# Designing a nanobody against an RNase-regulator B domain

Target, the regulator of ribonuclease activity B domain-containing protein from *Actibacterium mucosum* (possibly one domain of it): MTATSKIDPRLVDENRAFLSEFAGKGVDISAIEQMRFLCDFSTHSNAEAFVKEAGELATKAGVSPISVEIDEDDCDLPFLSINTFGMSADAEKISELEAGLTAISQKFDQGRVSWEFADPANPIQQSGET

Binder, the nanobody from which the trials begin: QVQLVESGGGLVQAGGSLRLSCAASGFRSYLDDDGWYRQAPGKEREFVAAILGLNGYTYYADSVKGRFTISRDNAKNTVYLQMNSLKPEDTAVYYCAVGNGVRFKDPGYVKYWGQGTQVTVSS

Predicted complex (target, then binder):
């Protein structure tokens, strides 16, 4: 057993490929300090249960500081982001958080977790519905 | 209720160009990202292109890189797909889609689909 048996190596490879593609477009991967993990939920109760466990996961993974933003789409369904500040865009760390958050979401809901990063010139903002 | 309306499809000869538009109505979260899928007869829907809402970065299926360009006009709440150097293999129904982040390439992460617009590329 190794650390890779806890994280699907295909997930790590996919995330590395995304980072490489963005680097090929001129993104300075080493300058990225803000990651965003995105989750959808079918009820507010499920989103609240998720937030508690997600905060514990982020703390154990040494990701700090974070903020959690919860909003609703036009169908009144909750979605949230976990915004990390000072987290490097590293494929293995991204995959660790993505897989961990997915496992938490699967306990309560759909298990649909995704990620993106903020351009350092346009940092992640708090809610601003348009 | 978010509604996505595609336009700009049609018949074009190989080597030609088309520009697809997708107008969104209703409220959607600023956390959402936009993209395009397509489905040729007898095939599964396949990812074409996505644009991330927060940073504007784009990514594409290998089959369309260098030929297709996705863009967004936030003031008009409209997403575009500029399709150049079209080939008969690009013939498909093109769907506007809303999803999240890099996982947009997985159709299970698409939250909303448009009704589709037909693109036909003749030889």
């Amino acid at each position: 057993m190794t650390a890779t048996s806890k994280i699907d190596p295909r997930l790590v490879d996919e995330n590395r490929a995304f980072l490489s593609e963005f680097a090929g477009k001129g993104v300075d991967i080493s300058a990225i300090e803000q990651m965003r993990f995105l989750c959808d939920f079918s009820t507010h109760s499920n989103a609240e249960a998720f937030v508690k466990e997600a905060g514990e996961l982020a703390t154990k993974a040494g990701v700090s500081p974070i903020s959690v933003e919860i909003d609703e789409d036009d169908c009144d369904l909750p979605f949230l982001s976990i915004n990390t500040f000072g987290m490097s865009a590293d494929a293995e760390k991204i995959s660790e958080l993505e897989a961990g958050l997915t496992a938490i979401s699967q306990k309560f809901d759909q298990g649909r977790v995704s990620w993106e990063f903020a351009d350092p010139a346009n940092p992640i903002q708090q809610s601003g519905e348009t | 209720q978010v509604q996505l309306v595609e336009s700009g499809g049609g018949l074009v000869q190989a080597g030609g160009s088309l520009r697809l538009s997708c107008a969104a109505s209703g409220f959607r979260s600023y956390l959402d990202d936009d993209g395009w899928y397509r489905q040729a007869p007898g095939k599964e829907r396949e990812f074409v292109a996505a644009i991330l809402g927060l940073n504007g970065y784009t990514y594409y299926a290998d089959s369309v890189k260098g030929r297709f360009t996705i863009s967004r006009d936030n003031a008009k709440n409209t997403v575009y797909l500029q399709m150049n150097s079209l080939k008969p293999e690009d013939t498909a129904v093109y769907y506007c889609a809303v999803g999240n982040g890099v996982r947009f390439k997985d159709p299970g992460y698409v939250k909303y689909w448009g009704q589709g617009t037909q693109v036909t590329v003749s030889s």

Everything here, structures and binding effects alike, comes from computation; nothing was measured in a laboratory. Residues are numbered sequentially along each chain, so nanobody numbers may differ from standard antibody schemes.

## The site

The target surface mixes grease and charge. Its helices offer Leu11, Phe18 and Phe22 beside the acidic Glu14, Glu21 and Glu98. Its strands add Arg36, Leu38, Phe79 and the run from Ser114 to Phe117. Around them lie loops, one strongly acidic (Glu72, Asp73, Asp74, Asp76) and another carrying the basic Arg112. The nanobody meets this surface mainly through its three variable loops, CDR1, CDR2 and CDR3.

Each trial changes the parent sequence, meaning the best design so far. A mutated design replaces the parent only if it is predicted to be better.

## Arg103 to Val with Tyr109 to Gly

What happens when two large CDR3 side chains shrink together? The pair is predicted to weaken binding, so the parent sequence stays. Arg103 formed salt bridges with target Glu14 and Glu98 and a hydrogen bond to Asn15; Tyr109 lay against Arg112, Val113 and Ser114. Neither replacement keeps a lasting contact. Lost charge pairing is a likely factor, but the two mutations cannot be separated here.

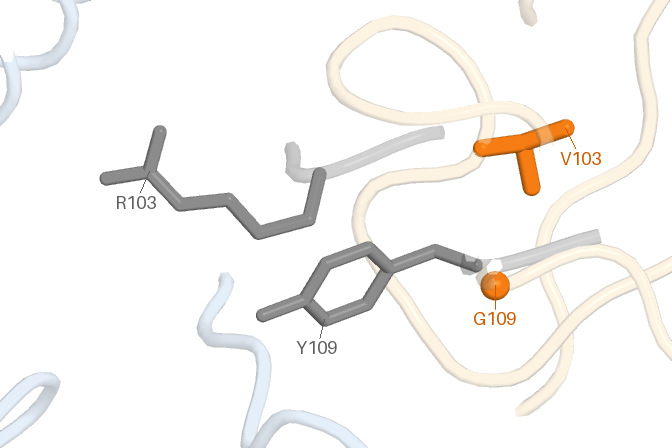
Arg103 to Val and Tyr109 to Gly, old side chains gray and new ones orange, with the old binder laid onto the new pose and no target residue close enough to be drawn. The close-ups each come from a single predicted structure, whose polar contacts are dashed; only those that persist from model to model count as bonds in the text.

## Asp33 to Glu with Tyr57 to Gly

Can CDR1 take a longer acid while CDR2 gives up an aromatic ring? This design is predicted to bind more weakly, and the parent sequence is kept. Asp33 sat near target Glu116, a like charge that glutamate would retain. Tyr57 rested on Phe22, Val27 and Phe117 and hydrogen-bonded to Asp119. The new side chains are not placed reliably, so the contacts settle little, though glycine has no side chain with which to cover those residues.

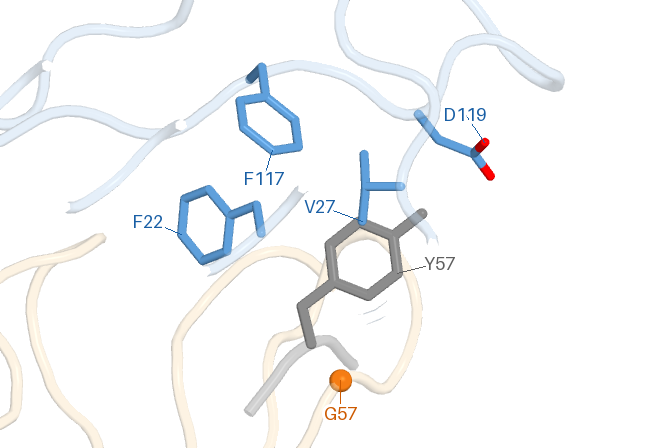
Tyr57 to Gly, with target residues Phe22, Val27, Phe117 and Asp119.

## Lys105 to Arg

Does it matter which basic residue sits at position 105 in CDR3? Predicted affinity is essentially unchanged, and the parent sequence stands. Lysine leaned on target Phe18; arginine instead forms a salt bridge with Glu21. Both carry a positive charge, which probably suits this acidic neighborhood either way.

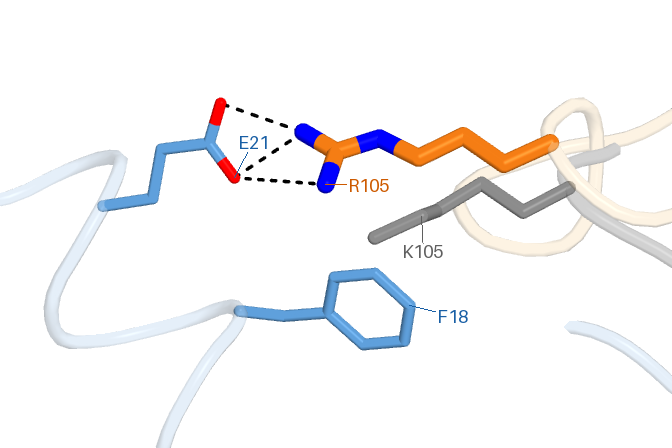
Lys105 to Arg, with target residues Phe18 and Glu21.

## Tyr30 to Gln, Tyr57 to Phe and Val102 to Pro

How does the interface respond to one mutation in each CDR? Together they are predicted to weaken binding, and the parent sequence remains. Gln30 loses the hydrogen bond Tyr30 made to target Glu69. Phe57 still covers Phe22 but no longer bonds to Asp119. Pro102 keeps contact with Phe18 and Trp115, yet the backbone hydrogen bonds Val102 made with Ser114 and Trp115 disappear. Those losses may all contribute; the trial cannot rank them.

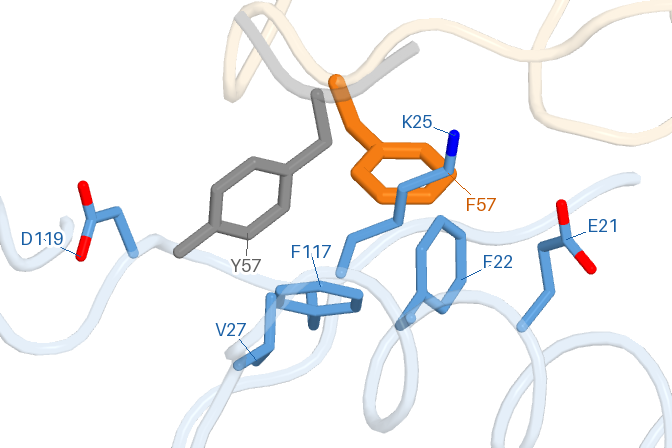
Tyr57 to Phe, with target residues Glu21, Phe22, Lys25, Val27, Phe117 and Asp119.

## Arg103 to Tyr

Could a polar aromatic ring stand in for Arg103 in CDR3? On its own, this mutation is predicted to bind more weakly, so the parent sequence is retained. Tyr103 does find partners: hydrogen bonds to target Asn15 and Glu98, and packing against Phe18, Ser114 and Trp115. What it lacks is arginine's positive charge, and with it the salt bridges to Glu14 and Glu98, which is the likeliest reason for the drop.

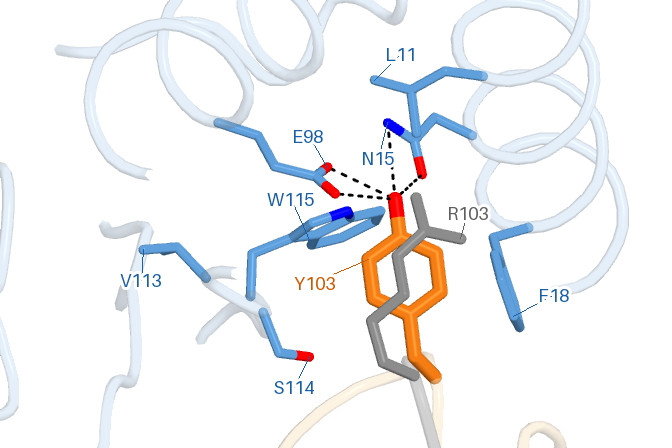
Arg103 to Tyr, with target residues Leu11, Asn15, Phe18, Glu98, Val113, Ser114 and Trp115.

## Leu31 to Asn, Pro107 to Glu and Gly108 to Glu

What do a polar CDR1 residue and two acids in CDR3 do together? The trio is predicted to strengthen binding and becomes the new parent sequence. Asn31 stays against target Phe79, as Leu31 did, and adds hydrogen bonds to Arg36 and Ser81. Glu108 replaces a backbone hydrogen bond to Arg112 with a salt bridge to the same residue, a natural match of opposite charges. Glu107, like Pro107 before it, has no lasting contact. How the gain divides among the three is unknown.

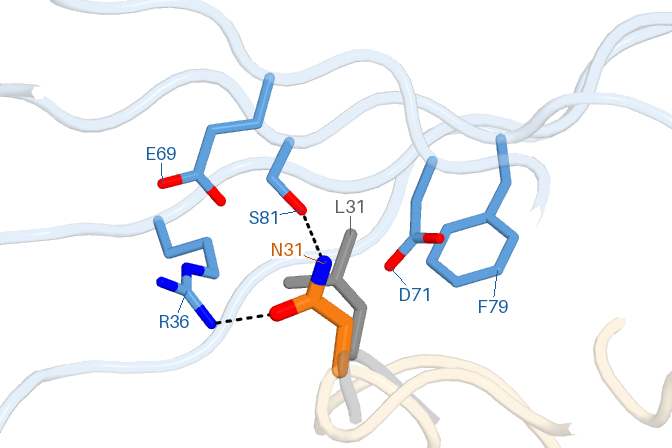
Leu31 to Asn, with target residues Arg36, Glu69, Asp71, Phe79 and Ser81.

## Asp32 to Lys with Lys105 to Arg

What if a CDR1 acid becomes a base while position 105 swaps one base for another? Predicted affinity is higher, and both mutations are carried forward. Arg105 repeats what Lys105 does in this parent: contact with target Phe18 and a salt bridge to Glu21. Lys32 gains no lasting contact, and Asp32 had only a marginal one with Phe79. The contacts therefore don't explain the gain, although exchanging negative for positive charge near an acidic surface may help.

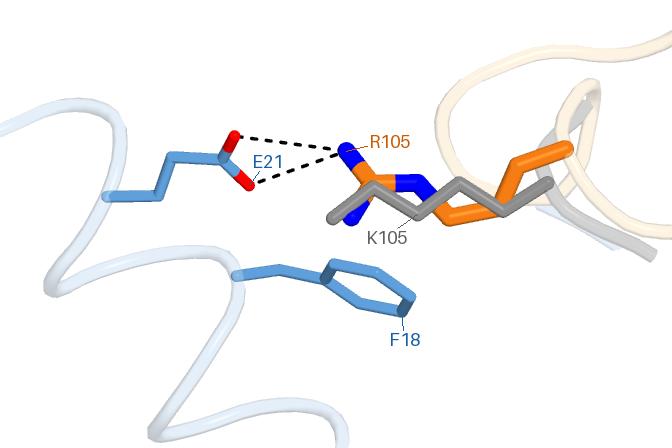
Lys105 to Arg, with target residues Phe18 and Glu21.

## Tyr57 to Val

Can a small greasy side chain do the work of Tyr57 in CDR2? The prediction shows no real difference, so the parent sequence stays. Tyrosine touched target Phe22, Val27 and Phe117; valine covers Phe22 and Lys25. Keeping a nonpolar surface against Phe22 may be enough here.

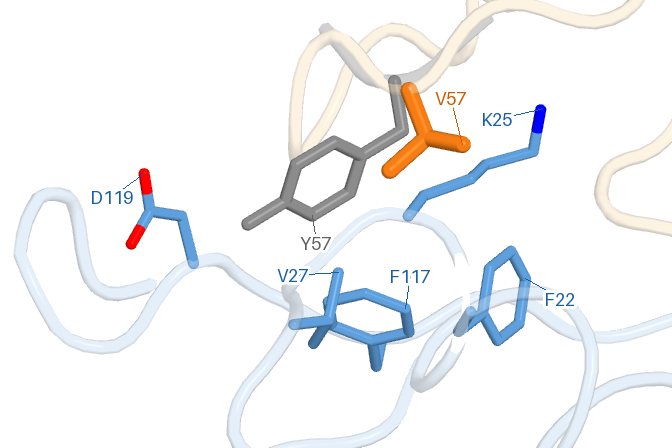
Tyr57 to Val, with target residues Phe22, Lys25, Val27, Phe117 and Asp119.

## Asn100 to Lys

What does a long, positively charged side chain bring to position 100 in CDR3? It is predicted to bind more tightly, and Lys100 enters the parent sequence. Asn100 hydrogen-bonded to target Asp40 and rested on Leu38. Lysine turns the Asp40 contact into a salt bridge, stays on Leu38, reaches Phe79 and hydrogen-bonds to the backbone of Arg112. The backbone hydrogen bond to Ser114 survives. The added charge opposite Asp40 is a plausible source of the gain.

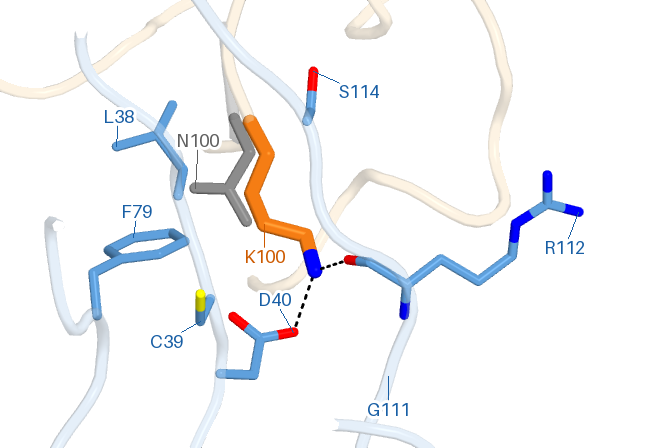
Asn100 to Lys, with target residues Leu38, Cys39, Asp40, Phe79, Gly111, Arg112 and Ser114.

## Asn55 to Gln with Arg103 to Ile

How do a longer amide in CDR2 and a greasy residue at position 103 fare together? They are predicted to bind far more weakly, leaving the parent sequence in place. Gln55 keeps the hydrogen bond to the backbone of target Phe117 but loses packing there and on Asp119. Ile103 holds none of arginine's contacts, and the whole pose shifts. An uncharged side chain cannot pair with Glu14 and Glu98, a probable part of the loss, though Gln55 may share in it.

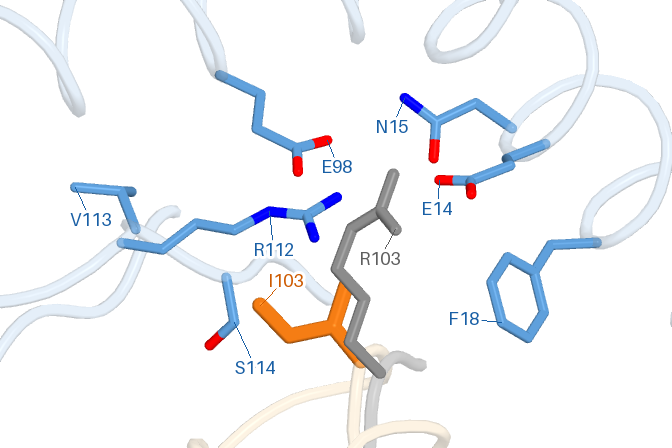
Arg103 to Ile, with target residues Glu14, Asn15, Phe18, Glu98, Arg112, Val113 and Ser114.

## Gly101 to Asp

Is there room for a side chain at position 101 in CDR3? Aspartate is predicted to weaken binding severely, and the parent sequence is unchanged. Gly101 made only marginal contacts. Asp101 gains packing on target Ser114 and a hydrogen bond to the backbone of Trp115, yet the pose shifts and Lys100 loses its hydrogen bonds to Arg112 and Ser114. The added bulk may disturb a close fit.

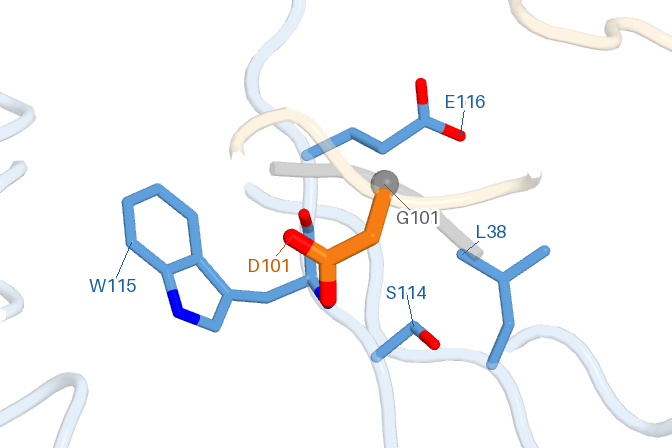
Gly101 to Asp, with target residues Leu38, Ser114, Trp115 and Glu116.

## Arg28 to Leu with Arg103 to Gln

What if two arginines, one in CDR1 and one in CDR3, both lose their charge? Binding is predicted to be weaker, so neither mutation is adopted. Leu28 still touches target Glu72 but gives up the salt bridge and backbone hydrogen bond there. Gln103 keeps Phe18, Ser114 and a hydrogen bond to Glu98, without salt bridges to Glu14 or Glu98. Lost charge pairing probably matters, but its share at each position is unresolved.

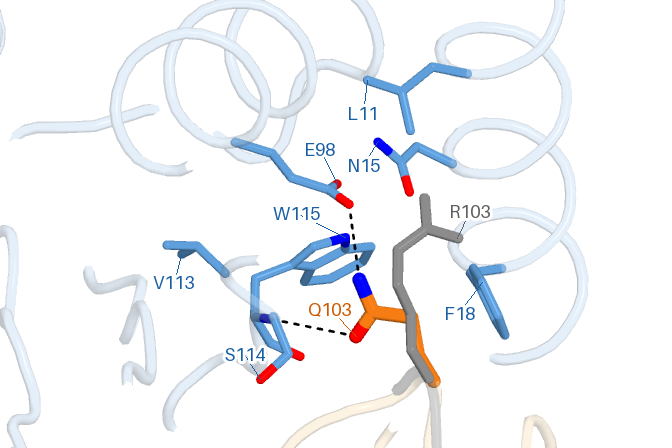
Arg103 to Gln, with target residues Leu11, Asn15, Phe18, Glu98, Val113, Ser114 and Trp115.

## Ser29 to Ile, Arg103 to Tyr and Lys111 to Arg

Does tyrosine at position 103 behave differently alongside changes at 29 in CDR1 and 111 in CDR3? This combination has lower predicted affinity, and the parent sequence holds. Ile29 drops Ser29's contacts with target Asp71. Arg111 gains a salt bridge with Asp40 while staying on Phe79. Tyr103 hydrogen-bonds to Glu98 and Arg112 but again lacks the charge for arginine's salt bridges, a likely contributor to the loss.

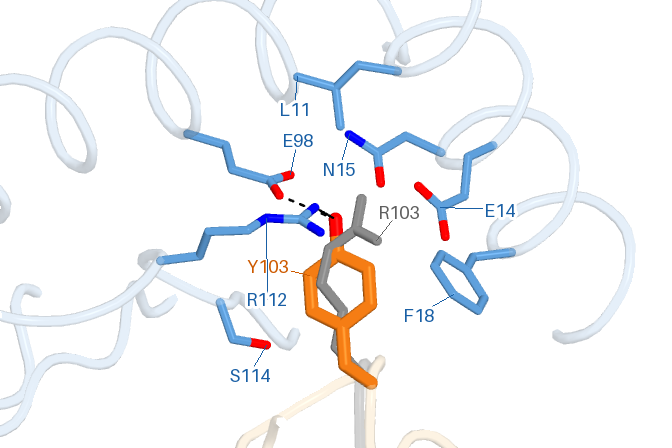
Arg103 to Tyr, with target residues Leu11, Glu14, Asn15, Phe18, Glu98, Arg112 and Ser114.

## Arg28 to His

Must position 28 in CDR1 be arginine? Histidine is predicted to bind about equally well, and the parent sequence keeps its arginine. The salt bridge to target Glu72 goes, but His28 hydrogen-bonds to that residue's backbone and also lies against Asp73. These polar contacts may offset the loss.

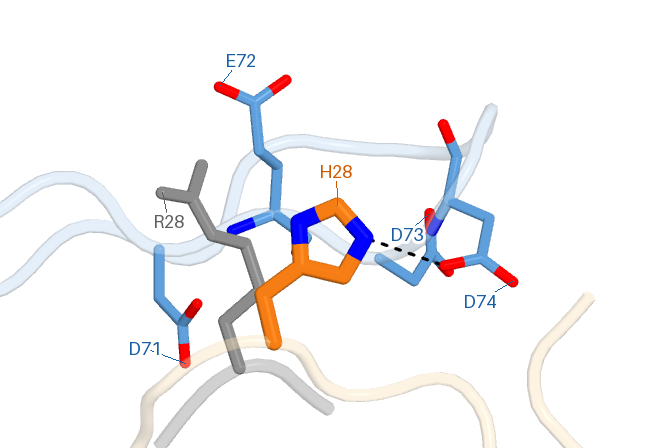
Arg28 to His, with target residues Asp71, Glu72, Asp73 and Asp74.

## Leu52 to Pro with Tyr57 to Ile

Can CDR2 be reshaped at two greasy positions together? The model sees little change in affinity, and the parent sequence stays. Leu52 rested on target Phe22, a contact Pro52 gives up. Ile57 still covers Phe22 and adds Phe117, which may compensate.

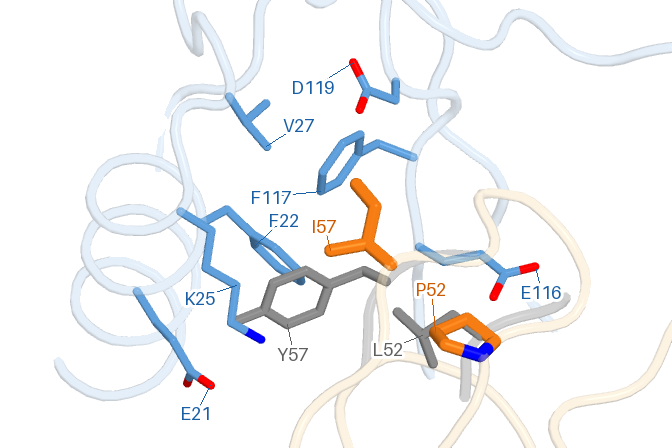
Tyr57 to Ile and Leu52 to Pro, with target residues Glu21, Phe22, Lys25, Val27, Glu116, Phe117 and Asp119.

## Phe27 to Val with Leu54 to Phe

What follows from trimming an aromatic in CDR1 and adding one in CDR2? Predicted binding is nearly level with the parent sequence, which is retained. Phe27 had only a slight contact with target Glu72, and Val27 has none that lasts. Phe54 covers the same residues as Leu54: Arg36, Glu116, Phe117, Ala118 and Ile124. Both are nonpolar, which seems to be what this spot needs.

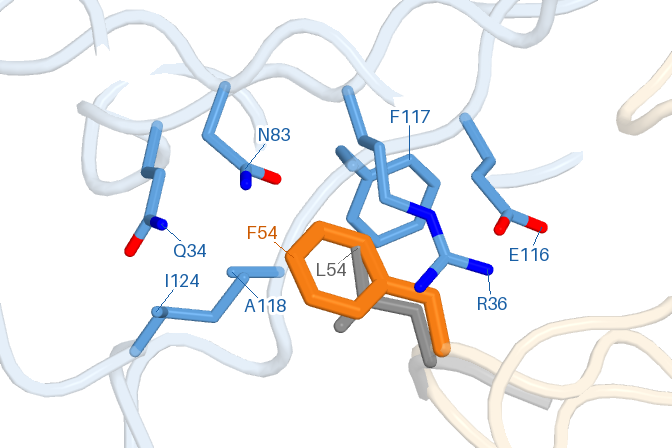
Leu54 to Phe, with target residues Gln34, Arg36, Asn83, Glu116, Phe117, Ala118 and Ile124.

## Gly26 to Ser, Asn31 to Leu and Tyr109 to Arg

How do two CDR1 mutations combine with a positive charge at position 109 in CDR3? The trio is predicted to bind much more weakly, and the parent sequence remains. Ser26 and Leu31 change only marginal contacts. Tyr109 hydrogen-bonded to target Arg112 and lay against it; Arg109 sets like charge beside like, despite a new hydrogen bond to Ser114. That repulsion is a reasonable suspect, not an isolated cause.

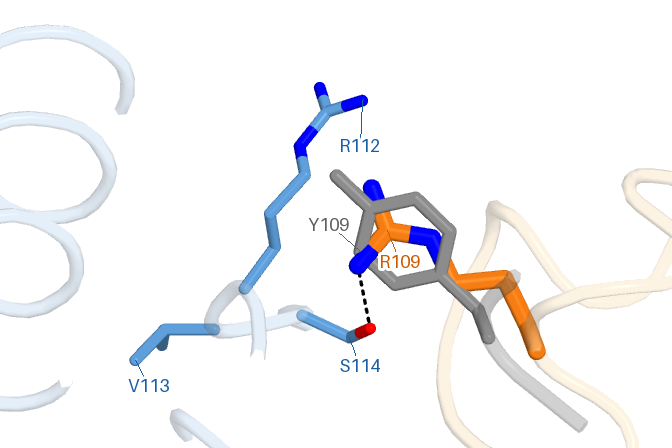
Tyr109 to Arg, with target residues Arg112, Val113 and Ser114.

## Gly101 to Arg

Would a positive charge suit position 101 in CDR3? Arginine is predicted to weaken binding greatly, so glycine stays in the parent sequence. The model does not place Arg101 reliably, so its contacts explain nothing directly. Aspartate, of opposite charge, also did badly here, which points to size rather than charge.

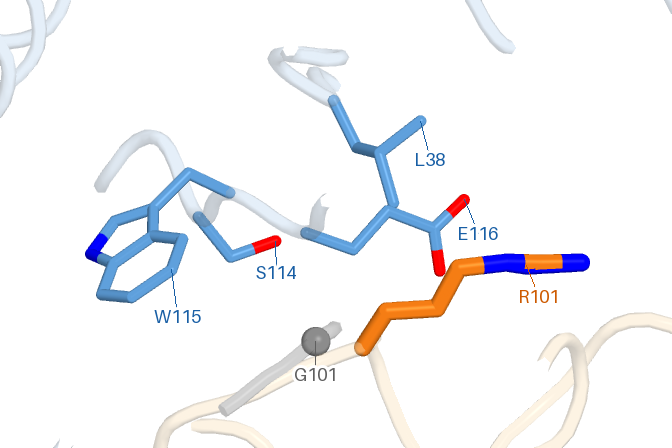
Gly101 to Arg, with target residues Leu38, Ser114, Trp115 and Glu116.

## The final design

The best design carries Asn31, Lys32, Lys100, Arg105, Glu107 and Glu108, and is predicted to bind far more tightly than the starting nanobody.

Final binder sequence: QVQLVESGGGLVQAGGSLRLSCAASGFRSYNKDDGWYRQAPGKEREFVAAILGLNGYTYYADSVKGRFTISRDNAKNTVYLQMNSLKPEDTAVYYCAVGKGVRFRDEEYVKYWGQGTQVTVSS

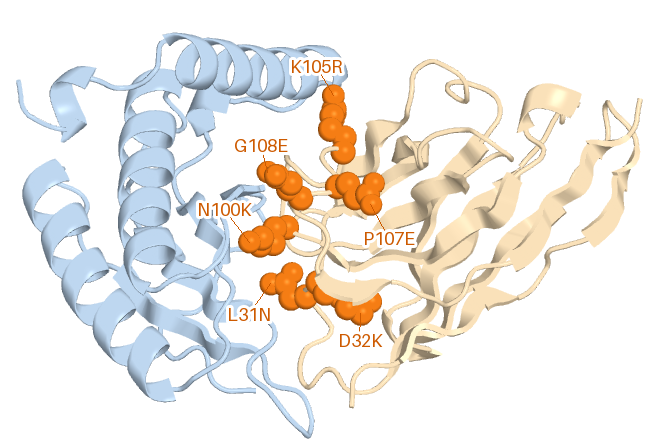
The whole final complex, target pale blue and binder pale orange, with side chains that differ from the start as orange spheres.

## What this target wants from a binder

The predictions favor a CDR3 that answers charge with charge. Position 103 calls for arginine, facing target Glu14 and Glu98: tyrosine alone is predicted to be worse, and every combination containing valine, isoleucine, glutamine or tyrosine there also falls short. Lysine at 100 suits Asp40, and either basic residue serves at 105, near Glu21. Beside Arg112, glutamate at 108 makes chemical sense, though it arrived with two other mutations. Tyr109 is best left alone, since glycine and arginine there both appeared in weaker combinations.

Position 101 favors glycine; both larger, charged side chains are predicted to be very costly. Val102 is worth keeping for its contacts with Phe18, Phe22 and Trp115, but proline was never tested there alone.

CDR2 supplies nonpolar cover. Position 54 accepts leucine or phenylalanine, and 57 tolerates valine and probably isoleucine, while glycine there is a risk. In CDR1, arginine or histidine serves at 28, near Glu72. Asparagine at 31 and lysine at 32 came in with favorable combinations, so their own worth remains open.

Above all, avoid stripping the charge from 103, adding bulk at 101, or placing a positive charge against Arg112.